# Reviewing antibody substitutions against dihydroneopterin aldolase

The target is an archaeal dihydroneopterin aldolase, possibly a single domain of it. The site is a highly charged surface spanning a helix, several strands and the C-terminal tail.

Target sequence: MEFSKGELNNREKVAFELGIKLGAIFHQFIGTPVSEKTKDSLENSIEESIKNQPYVEDVEIKIDLEEEEEYTSLSPQEIDSRVIIEVEDKRGIGRLKYTDNYPLMWIDRIKEKNNS

Starting antibody Fv: VH: EVQLQESGPSLVKPSQTLSLTCSVTGDDINEGSWSWIRKFPGNKLEYMGYIGELKGAKYHPSLKSRISITRDTSKNQHYLQLSSVTTEDTATYYCANGSLDYWGEGTLVTVSA VL: DIVLTQSPATLSVTPGDSVSLSCRASQSVYYRLHWYQQKSHESPRLLIKYVKEIESGIPSRFSGSGSGTDFTLSINSVETEDFGMYFCQQNKSQPYTFGGGTKLEIK

Backbone model:
Amino acid sequence: MEFSKGELNNREKVAFELGIKLGAIFHQFIGTPVSEKTKDSLENSIEESIKNQPYVEDVEIKIDLEEEEEYTSLSPQEIDSRVIIEVEDKRGIGRLKYTDNYPLMWIDRIKEKNNS
Amino acid sequence: EVQLQESGPSLVKPSQTLSLTCSVTGDDINEGSWSWIRKFPGNKLEYMGYIGELKGAKYHPSLKSRISITRDTSKNQHYLQLSSVTTEDTATYYCANGSLDYWGEGTLVTVSA
Amino acid sequence: DIVLTQSPATLSVTPGDSVSLSCRASQSVYYRLHWYQQKSHESPRLLIKYVKEIESGIPSRFSGSGSGTDFTLSINSVETEDFGMYFCQQNKSQPYTFGGGTKLEIK
């Protein structure tokens, strides 16, 4: 699916897609029921859900629950995410992580795909 | 250009641990994911697992009890250990990056008494 | 596990022929289906990523098509250097899997 009505370069497309995917992780999955016994399954489900979307090369989700063994709702403090987007010759890496009392989203870097 | 090279023994006895090293040049292994794949006699490929950036390794369920994938970022290397091997583990072993667009040359490992 | 079934197992052709190799998935892999070539004594080489995206340096005679569960690798006018094994691979769901391969050989 083409996602722009104007001309964007590939770096701009990567940045836009990173924002969308990081936002989707936060807004779709915070509040999801989870426990120590189910967290690995939830990590996999989030990863697969986001990987179904266009331009996603890879997703890593790490959940560290504050409460042991208890069923809880996934909170912003408990999720760490890394998303890799590729559009043609560009590759971008984005993060979602609770930092300084804020669920911070940022772009780590955008670079040439495959070092070529 | 990213390049990967496997090294380790070509012959391992049953019940021992197979240990392989993947040396990477042209990329920094502390970024991204790094994978191991094997090819059995008869051309069957099996994705064994990977080590990710945020999480530890993830493994093929059939190997989970006896596989370990680790890395040493100071040497720019990642490693495969497969314990309790049998003759059914005889295969060519490849390392690759996470997207599988760069592969090592492969190393044949034979498990034989 | 998502099973990828490739057919035919062997395809014998004369250089200049055009061919199609099939890969069928046991459940939808969306567009996360990739094609690899492996020649004798070489490692696998990525040809096509995401069904139809031809990798840099790959001849334009290679193309991919399909969606969901049914995928095709096409080679228009086979060259002598194209003989070897072809594998499809999915990375939609873990464990990631490969097809059983199609051997392209000279007739």

Every structure and binding outcome described here is computed, not measured. Heavy- and light-chain residues carry the prefixes H: and L:, target residues have none, and numbering is sequential along each chain. Each mutant is built on and compared with the reference, the best design so far.

## H:Asp101Asn + H:Tyr102Ser

In CDR-H3, H:Asp101 grazes Asn114 in the target's tail, while H:Tyr102 rests against that residue and hydrogen-bonds to its backbone. One would expect this mutant to bind about as tightly as the reference, which stays.

The asparagine remains marginal and the serine makes no lasting contact, suggesting that the tyrosine's hold on the tail contributes little.

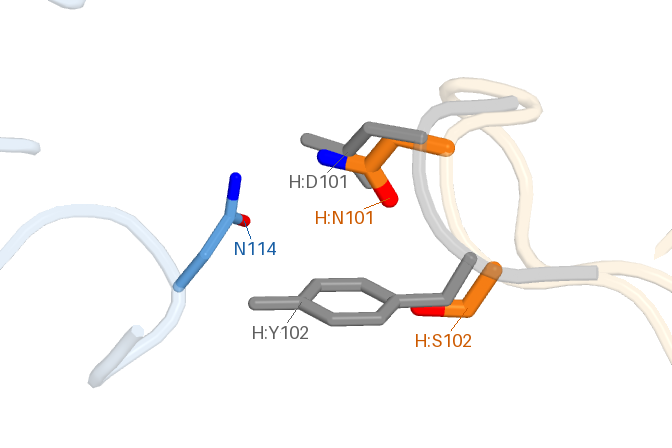
H:Asp101Asn + H:Tyr102Ser beside Asn114, with old side chains gray, new ones orange and target residues blue. Only one of the repeated predictions is pictured each time, with dashes for its possible hydrogen bonds; the description keeps to bonds found in a majority of the models.

## H:Leu54Gly + L:Tyr31Asp + L:Arg32Leu

H:Leu54 in CDR-H2 nestles against Glu60, Asp80, Ser81 and Arg82. In CDR-L1, L:Tyr31 hydrogen-bonds to the backbone of Asn52 and Gln53, and L:Arg32 to that of Lys51, Val56 and Glu57. Bearing these substitutions, the binder is predicted to bind far less strongly, and they are dropped.

No reliable binding arrangement emerges. Lost packing and lost hydrogen bonds are both plausible causes.

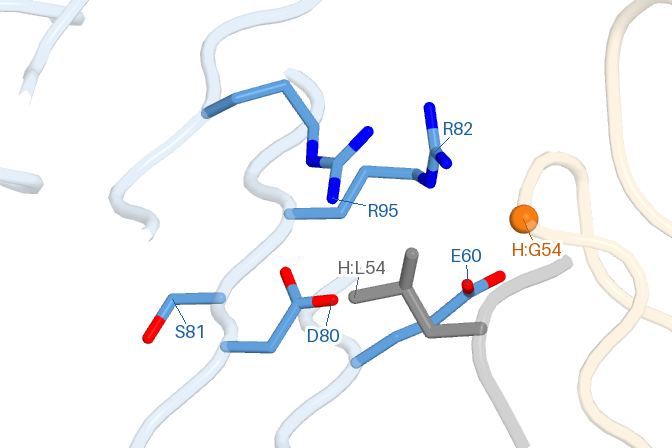
H:Leu54Gly with Glu60, Asp80, Ser81, Arg82 and Arg95.

## H:Leu54Ser

Here only the leucine lying against Glu60 and Asp80 through Arg82 changes. H:Leu54Ser is expected to impair binding severely, so leucine stays.

Again the binder cannot be placed with confidence. A small polar side chain likely fails to cover the nonpolar portions of these target residues.

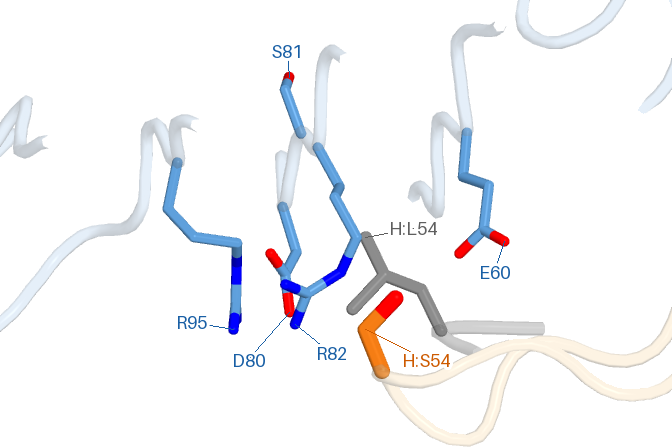
H:Leu54Ser with Glu60, Asp80, Ser81, Arg82 and Arg95.

## H:Lys55Gln + H:Ser99Lys

H:Lys55 in CDR-H2 forms salt bridges with Glu43 and Glu47 on the helix, and H:Ser99 in CDR-H3 brushes Glu57. For this mutant, predicted affinity stays roughly level, and the reference stands.

Glutamine loses both bridges, and the new lysine sits near the like-charged Arg91. A salt bridge gained between H:Lys64 and Asp40 may partly compensate.

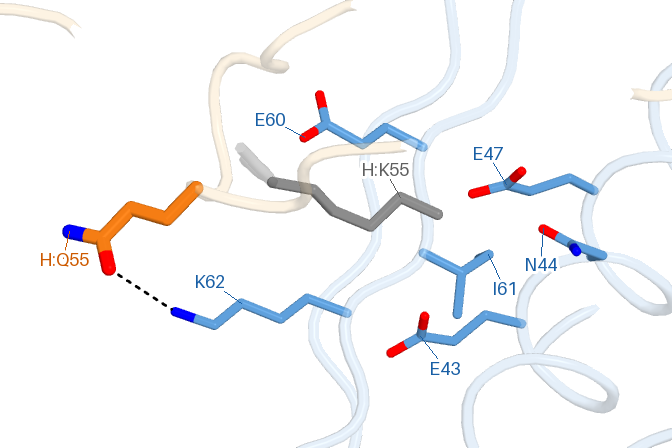
H:Lys55Gln with Glu43, Glu47, Glu60 and Lys62.

## H:Tyr102Thr

This substitution removes the ring resting on Asn114. The mutant would be expected to bind about as tightly as the reference, and is not carried forward.

Threonine finds no stable partner, which again suggests that this tail contact is dispensable.

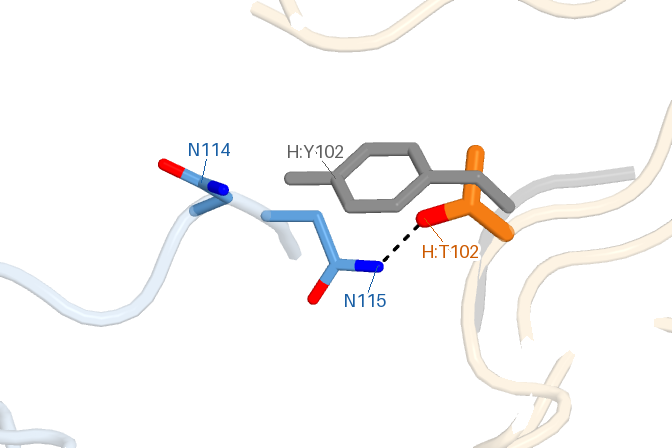
H:Tyr102Thr beside Asn114 and Asn115.

## H:Glu31Asp + L:Tyr50Phe + L:Lys92Leu

H:Glu31 in CDR-H1 pairs with Arg109 and Lys111, L:Tyr50 in CDR-L2 hydrogen-bonds to Glu57, and L:Lys92 in CDR-L3 skims Glu48, Lys51 and Asn52. With these substitutions, the binder is modelled to bind more strongly and becomes the reference.

Aspartate keeps both salt bridges, while phenylalanine gives up the hydrogen bond. Leucine settles against Glu48 and bonds through its backbone to Lys51. That closer fit to the helix may explain the gain, though no substitution is isolated.

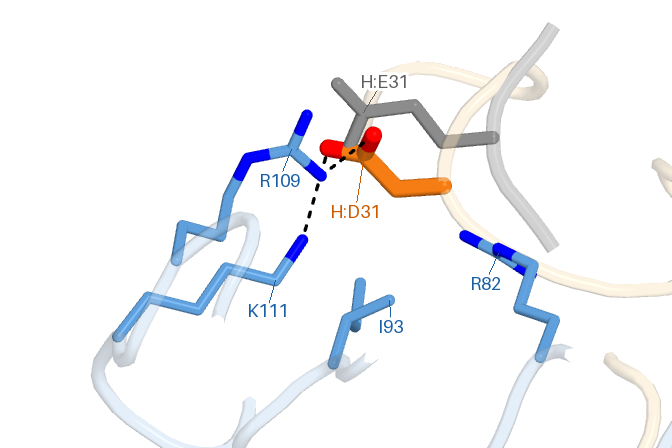
H:Glu31Asp with Arg82, Ile93, Arg109 and Lys111.

## H:Leu54Ile + H:Lys55Arg + L:Phe50Tyr

H:Leu54 covers the strand patch around Glu60, H:Lys55 pairs with Glu43 and Glu47, and L:Phe50 scarcely reaches Val56 and Glu57. The combination is predicted to make little difference to binding and is set aside.

Isoleucine keeps leucine's partners, arginine keeps the salt bridges, and tyrosine regains its bond to Glu57. That bond appears to be worth little.

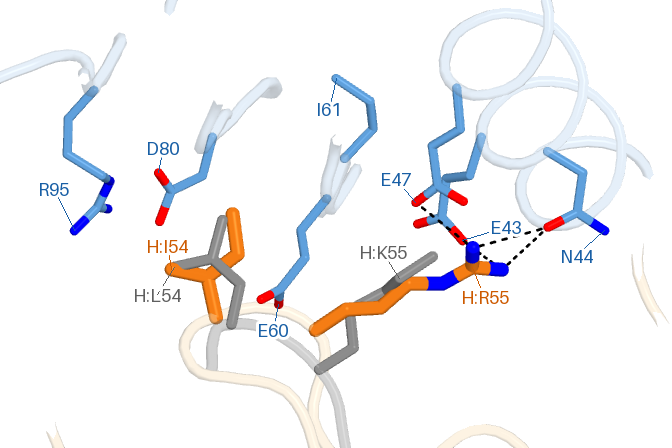
H:Leu54Ile + H:Lys55Arg with Glu43, Asn44, Glu47, Glu60 and Asp80.

## H:Lys55Arg

The lysine bridging Glu43 and Glu47 now changes alone. Computed affinity stays about level with the reference, so lysine remains.

Arginine preserves both bridges and trades a hydrogen bond to the Ile61 backbone for one to Asn44, apparently an even exchange.

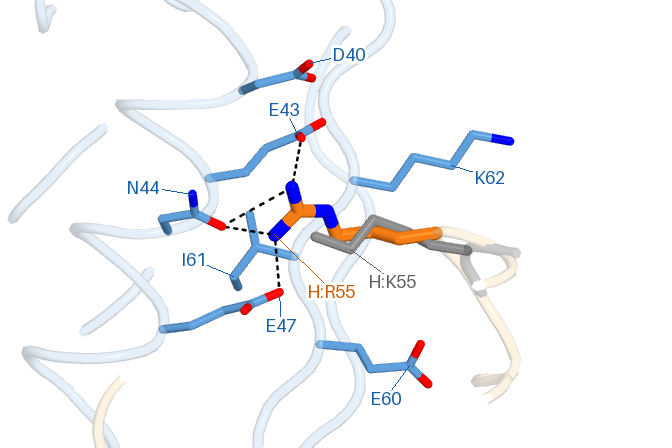
H:Lys55Arg with Glu43, Asn44, Glu47, Ile61 and Lys62.

## L:Arg32Lys + L:Phe50Gly + L:Asn91Ile

L:Arg32 lies against Lys51 and bonds to the backbone of Lys51, Val56 and Glu57. L:Phe50 grazes Val56 and Glu57, and L:Asn91 in CDR-L3 grazes Lys51. One would expect this mutant to bind far more weakly than the reference, and it is discarded.

Lysine loses the Glu57 bond and the Lys51 packing, glycine has no steady contact, and isoleucine remains peripheral. Arginine's broad hydrogen-bonding group may matter beyond its charge, although the other substitutions could share the blame.

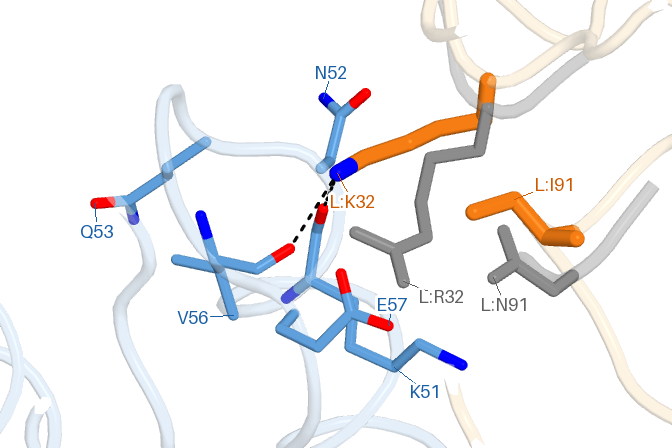
L:Arg32Lys + L:Asn91Ile with Lys51, Val56 and Glu57.

## H:Leu54Val

H:Leu54 contacts Glu60, Asp80, Ser81 and Arg82, with its backbone bonded to Glu60. Bearing valine instead, the binder is predicted to bind more strongly and becomes the reference.

Valine retains those contacts and adds Arg95. Nearby, the backbones of H:Asp31 and H:Gly32 gain hydrogen bonds to Arg91 and Arg82, respectively. A shorter side chain that is still hydrophobic may let the heavy-chain loops sit closer to the strands.

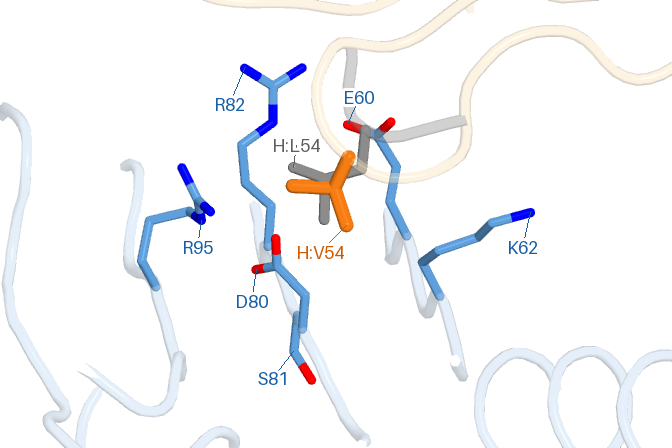
H:Leu54Val with Glu60, Asp80, Ser81, Arg82 and Arg95.

## H:Gly32Asp + L:Tyr31Asn

H:Gly32 in CDR-H1 bonds through its backbone to Arg82. L:Tyr31 leans on Asn52 and bonds to the backbone of Lys51 and Gln53. The pair is predicted to improve binding, and both substitutions enter the reference.

Aspartate forms a salt bridge with Arg91, whereas asparagine has no lasting contact. Elsewhere, H:Val2 and H:Ser99 gain hydrogen bonds to the target backbone. The new charge pair is a plausible cause, but is not tested alone.

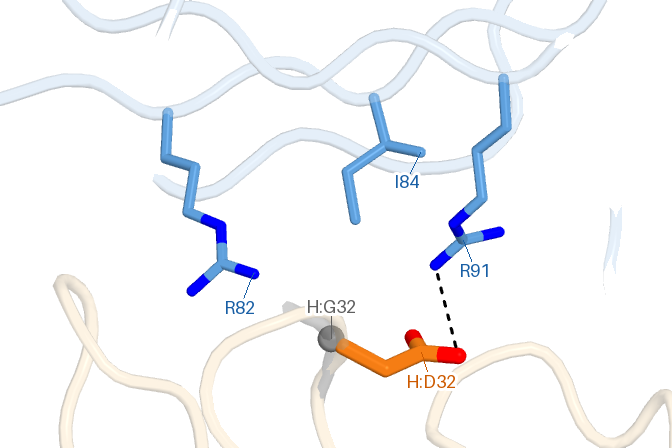
H:Gly32Asp with Arg82, Ile84 and Arg91.

## L:Tyr30Gln + L:Lys49His + L:Leu92Gly

L:Tyr30 in CDR-L1 rests on Asn52, the framework residue L:Lys49 bridges Glu57 and Glu86, and L:Leu92 lies against Glu48 and Lys51. For this mutant, predicted affinity falls, and the reference holds.

Glutamine maintains the Asn52 contact, but histidine loses both salt bridges and glycine hardly reaches the helix. Either loss could account for the decline.

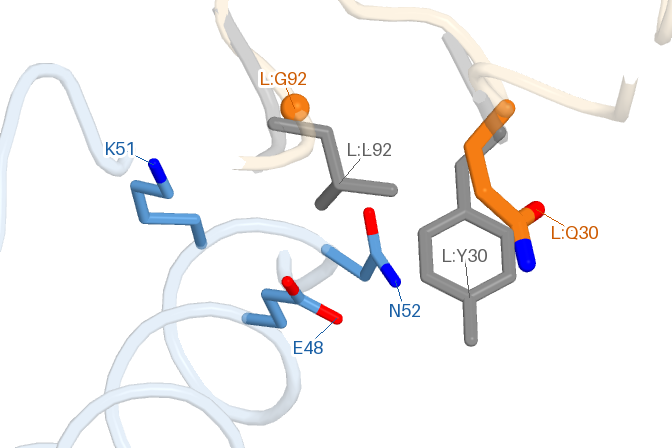
L:Tyr30Gln + L:Leu92Gly with Glu48, Lys51 and Asn52.

## L:Arg32Tyr + L:Lys49Met

L:Arg32 bonds to the backbone of Val56 and Glu57, while L:Lys49 pairs with Glu57 and Glu86. One would expect much weaker binding than the reference, and neither substitution is kept.

Tyrosine engages only Lys51, and uncharged methionine merely brushes Glu57. Removing both positive groups from this acidic patch is the likely cost, though their shares are unknown.

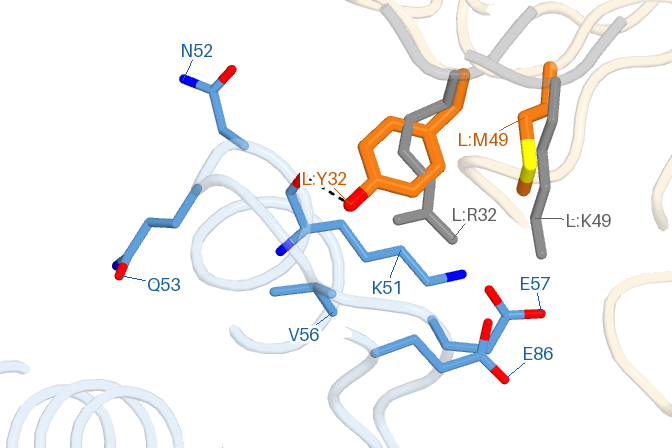
L:Arg32Tyr + L:Lys49Met with Lys51, Val56, Glu57 and Glu86.

## H:Gly52Ser + H:Val54Ile + L:Tyr30Gly

In CDR-H2, H:Gly52 skims Glu60 and H:Val54 covers the surrounding patch, while L:Tyr30 touches Asn52. With these substitutions, the binder's modelled binding strength is essentially unchanged, and the reference stays.

Serine hydrogen-bonds to Glu60, while isoleucine loses its backbone bond there, along with the Ser81 and Arg95 contacts. Glycine largely releases Asn52, and H:Asp101 gains a bridge to Arg91. Gains and losses may cancel.

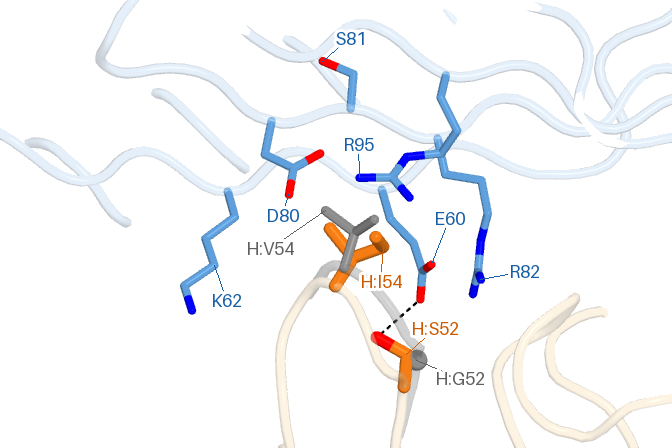
H:Gly52Ser + H:Val54Ile with Glu60, Asp80, Ser81, Arg82 and Arg95.

## H:Tyr50His

H:Tyr50 in CDR-H2 hydrogen-bonds to Asp58 and lies against Glu60. Histidine here is expected to make no real difference to binding and is not adopted.

It makes no steady contact, but new hydrogen bonds from H:Ser33 to Arg82 and H:Lys55 to Asn44 may offset the loss.

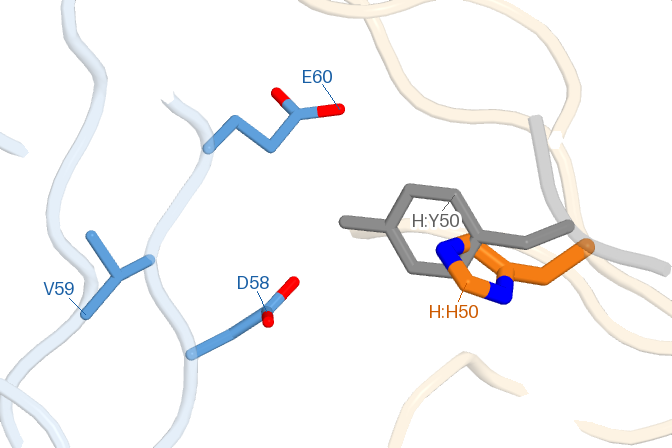
H:Tyr50His with Asp58, Val59 and Glu60.

## L:Ser93Glu

L:Ser93 in CDR-L3 hydrogen-bonds to Glu48. For the glutamate mutant, predicted affinity stays about level, and serine remains.

The new side chain lies against Glu48 despite their shared charge. The contacts do not clearly explain why this is tolerated.

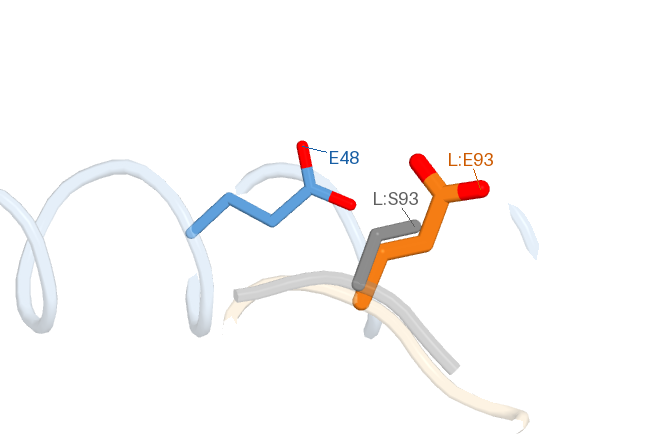
L:Ser93Glu beside Glu48.

## H:Asn30Thr

H:Asn30 in CDR-H1 bonds to Arg82 through its backbone. One would expect the mutant to bind about as tightly as the reference, which is retained.

Threonine keeps that bond, presumably because it needs no particular side chain. H:Tyr50 loses contacts and H:Glu53 loses its Arg82 salt bridge, without evident cost.

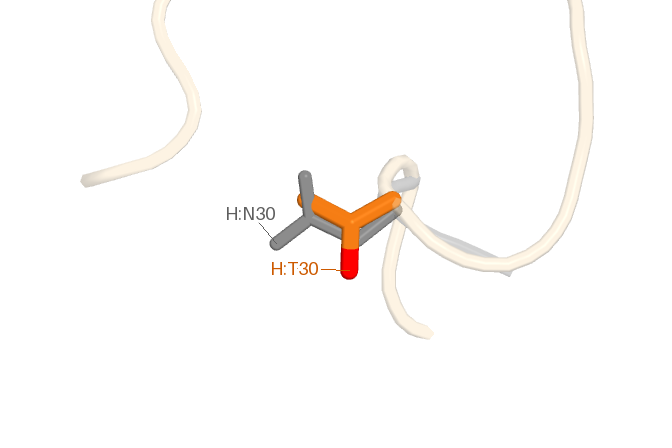
Close-up of H:Asn30Thr, with no target residue near enough to be drawn.

## H:Val54His + L:Tyr30Thr + L:Arg32Leu

H:Val54 occupies the strand patch, L:Tyr30 rests on Asn52, and L:Arg32 holds the backbone of Val56 and Glu57. Bearing these substitutions, the binder is predicted to bind far less strongly, and they are rejected.

Histidine loses Ser81, Arg82, Arg95 and the backbone bond to Glu60. Leucine keeps only the Lys51 packing, while threonine adds a bond to Asn52. The losses at H:54 and L:32 are the likely causes, but cannot be separated.

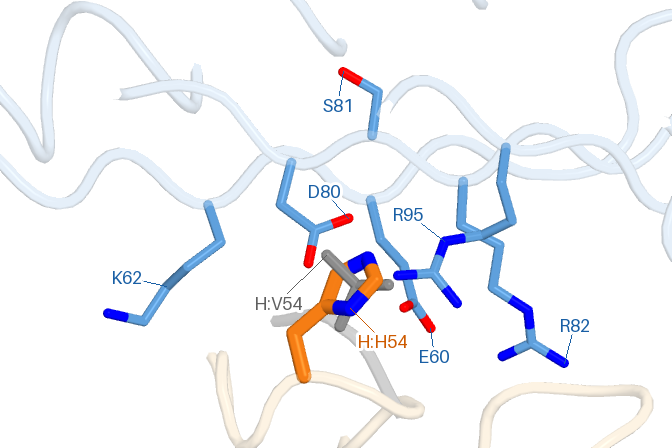
H:Val54His with Glu60, Lys62, Asp80, Ser81, Arg82 and Arg95.

## The resulting design

The best design overall carries H:Glu31Asp + H:Gly32Asp + H:Leu54Val + L:Tyr31Asn + L:Tyr50Phe + L:Lys92Leu. It is predicted to bind far better than the starting antibody, with a confidently modelled interface.

Final sequence: VH: EVQLQESGPSLVKPSQTLSLTCSVTGDDINDDSWSWIRKFPGNKLEYMGYIGEVKGAKYHPSLKSRISITRDTSKNQHYLQLSSVTTEDTATYYCANGSLDYWGEGTLVTVSA VL: DIVLTQSPATLSVTPGDSVSLSCRASQSVYNRLHWYQQKSHESPRLLIKFVKEIESGIPSRFSGSGSGTDFTLSINSVETEDFGMYFCQQNLSQPYTFGGGTKLEIK

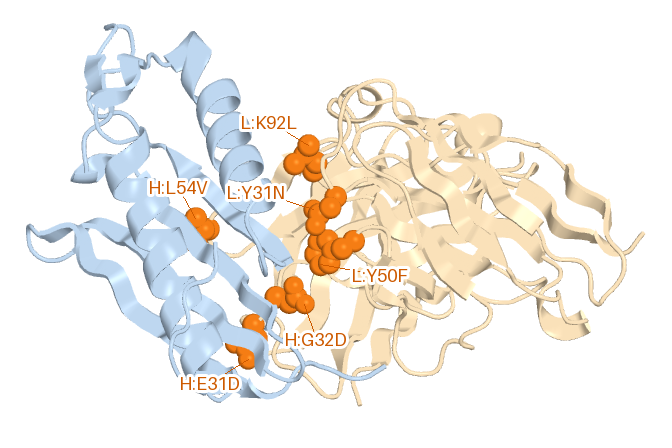
The final complex, with the target pale blue, the binder pale orange and side chains that differ from the start as orange spheres.

## What this target wants from a binder

The clearest predicted preference is a compact hydrophobic side chain at H:54, against Glu60, Asp80, Ser81, Arg82 and Arg95. Single substitutions put valine above leucine and serine far below it, while isoleucine is tolerated in combinations.

On the evidence of combined substitutions, the predictions also favor aspartates at H:31 and H:32 facing Arg109, Lys111 and Arg91. On the light chain, they favor arginine at L:32 for the Val56 and Glu57 backbone, lysine at L:49 for Glu57 and Glu86, and leucine at L:92 against the helix.

H:30, H:50, H:55, H:102 and L:93 tolerate the replacements tried, so a visible contact is not necessarily an important one. The predictions argue against a tiny or polar residue at H:54, against replacing L:Arg32, whose every replacement occurs in a much weaker mutant, and against stripping positive charge from around Glu57.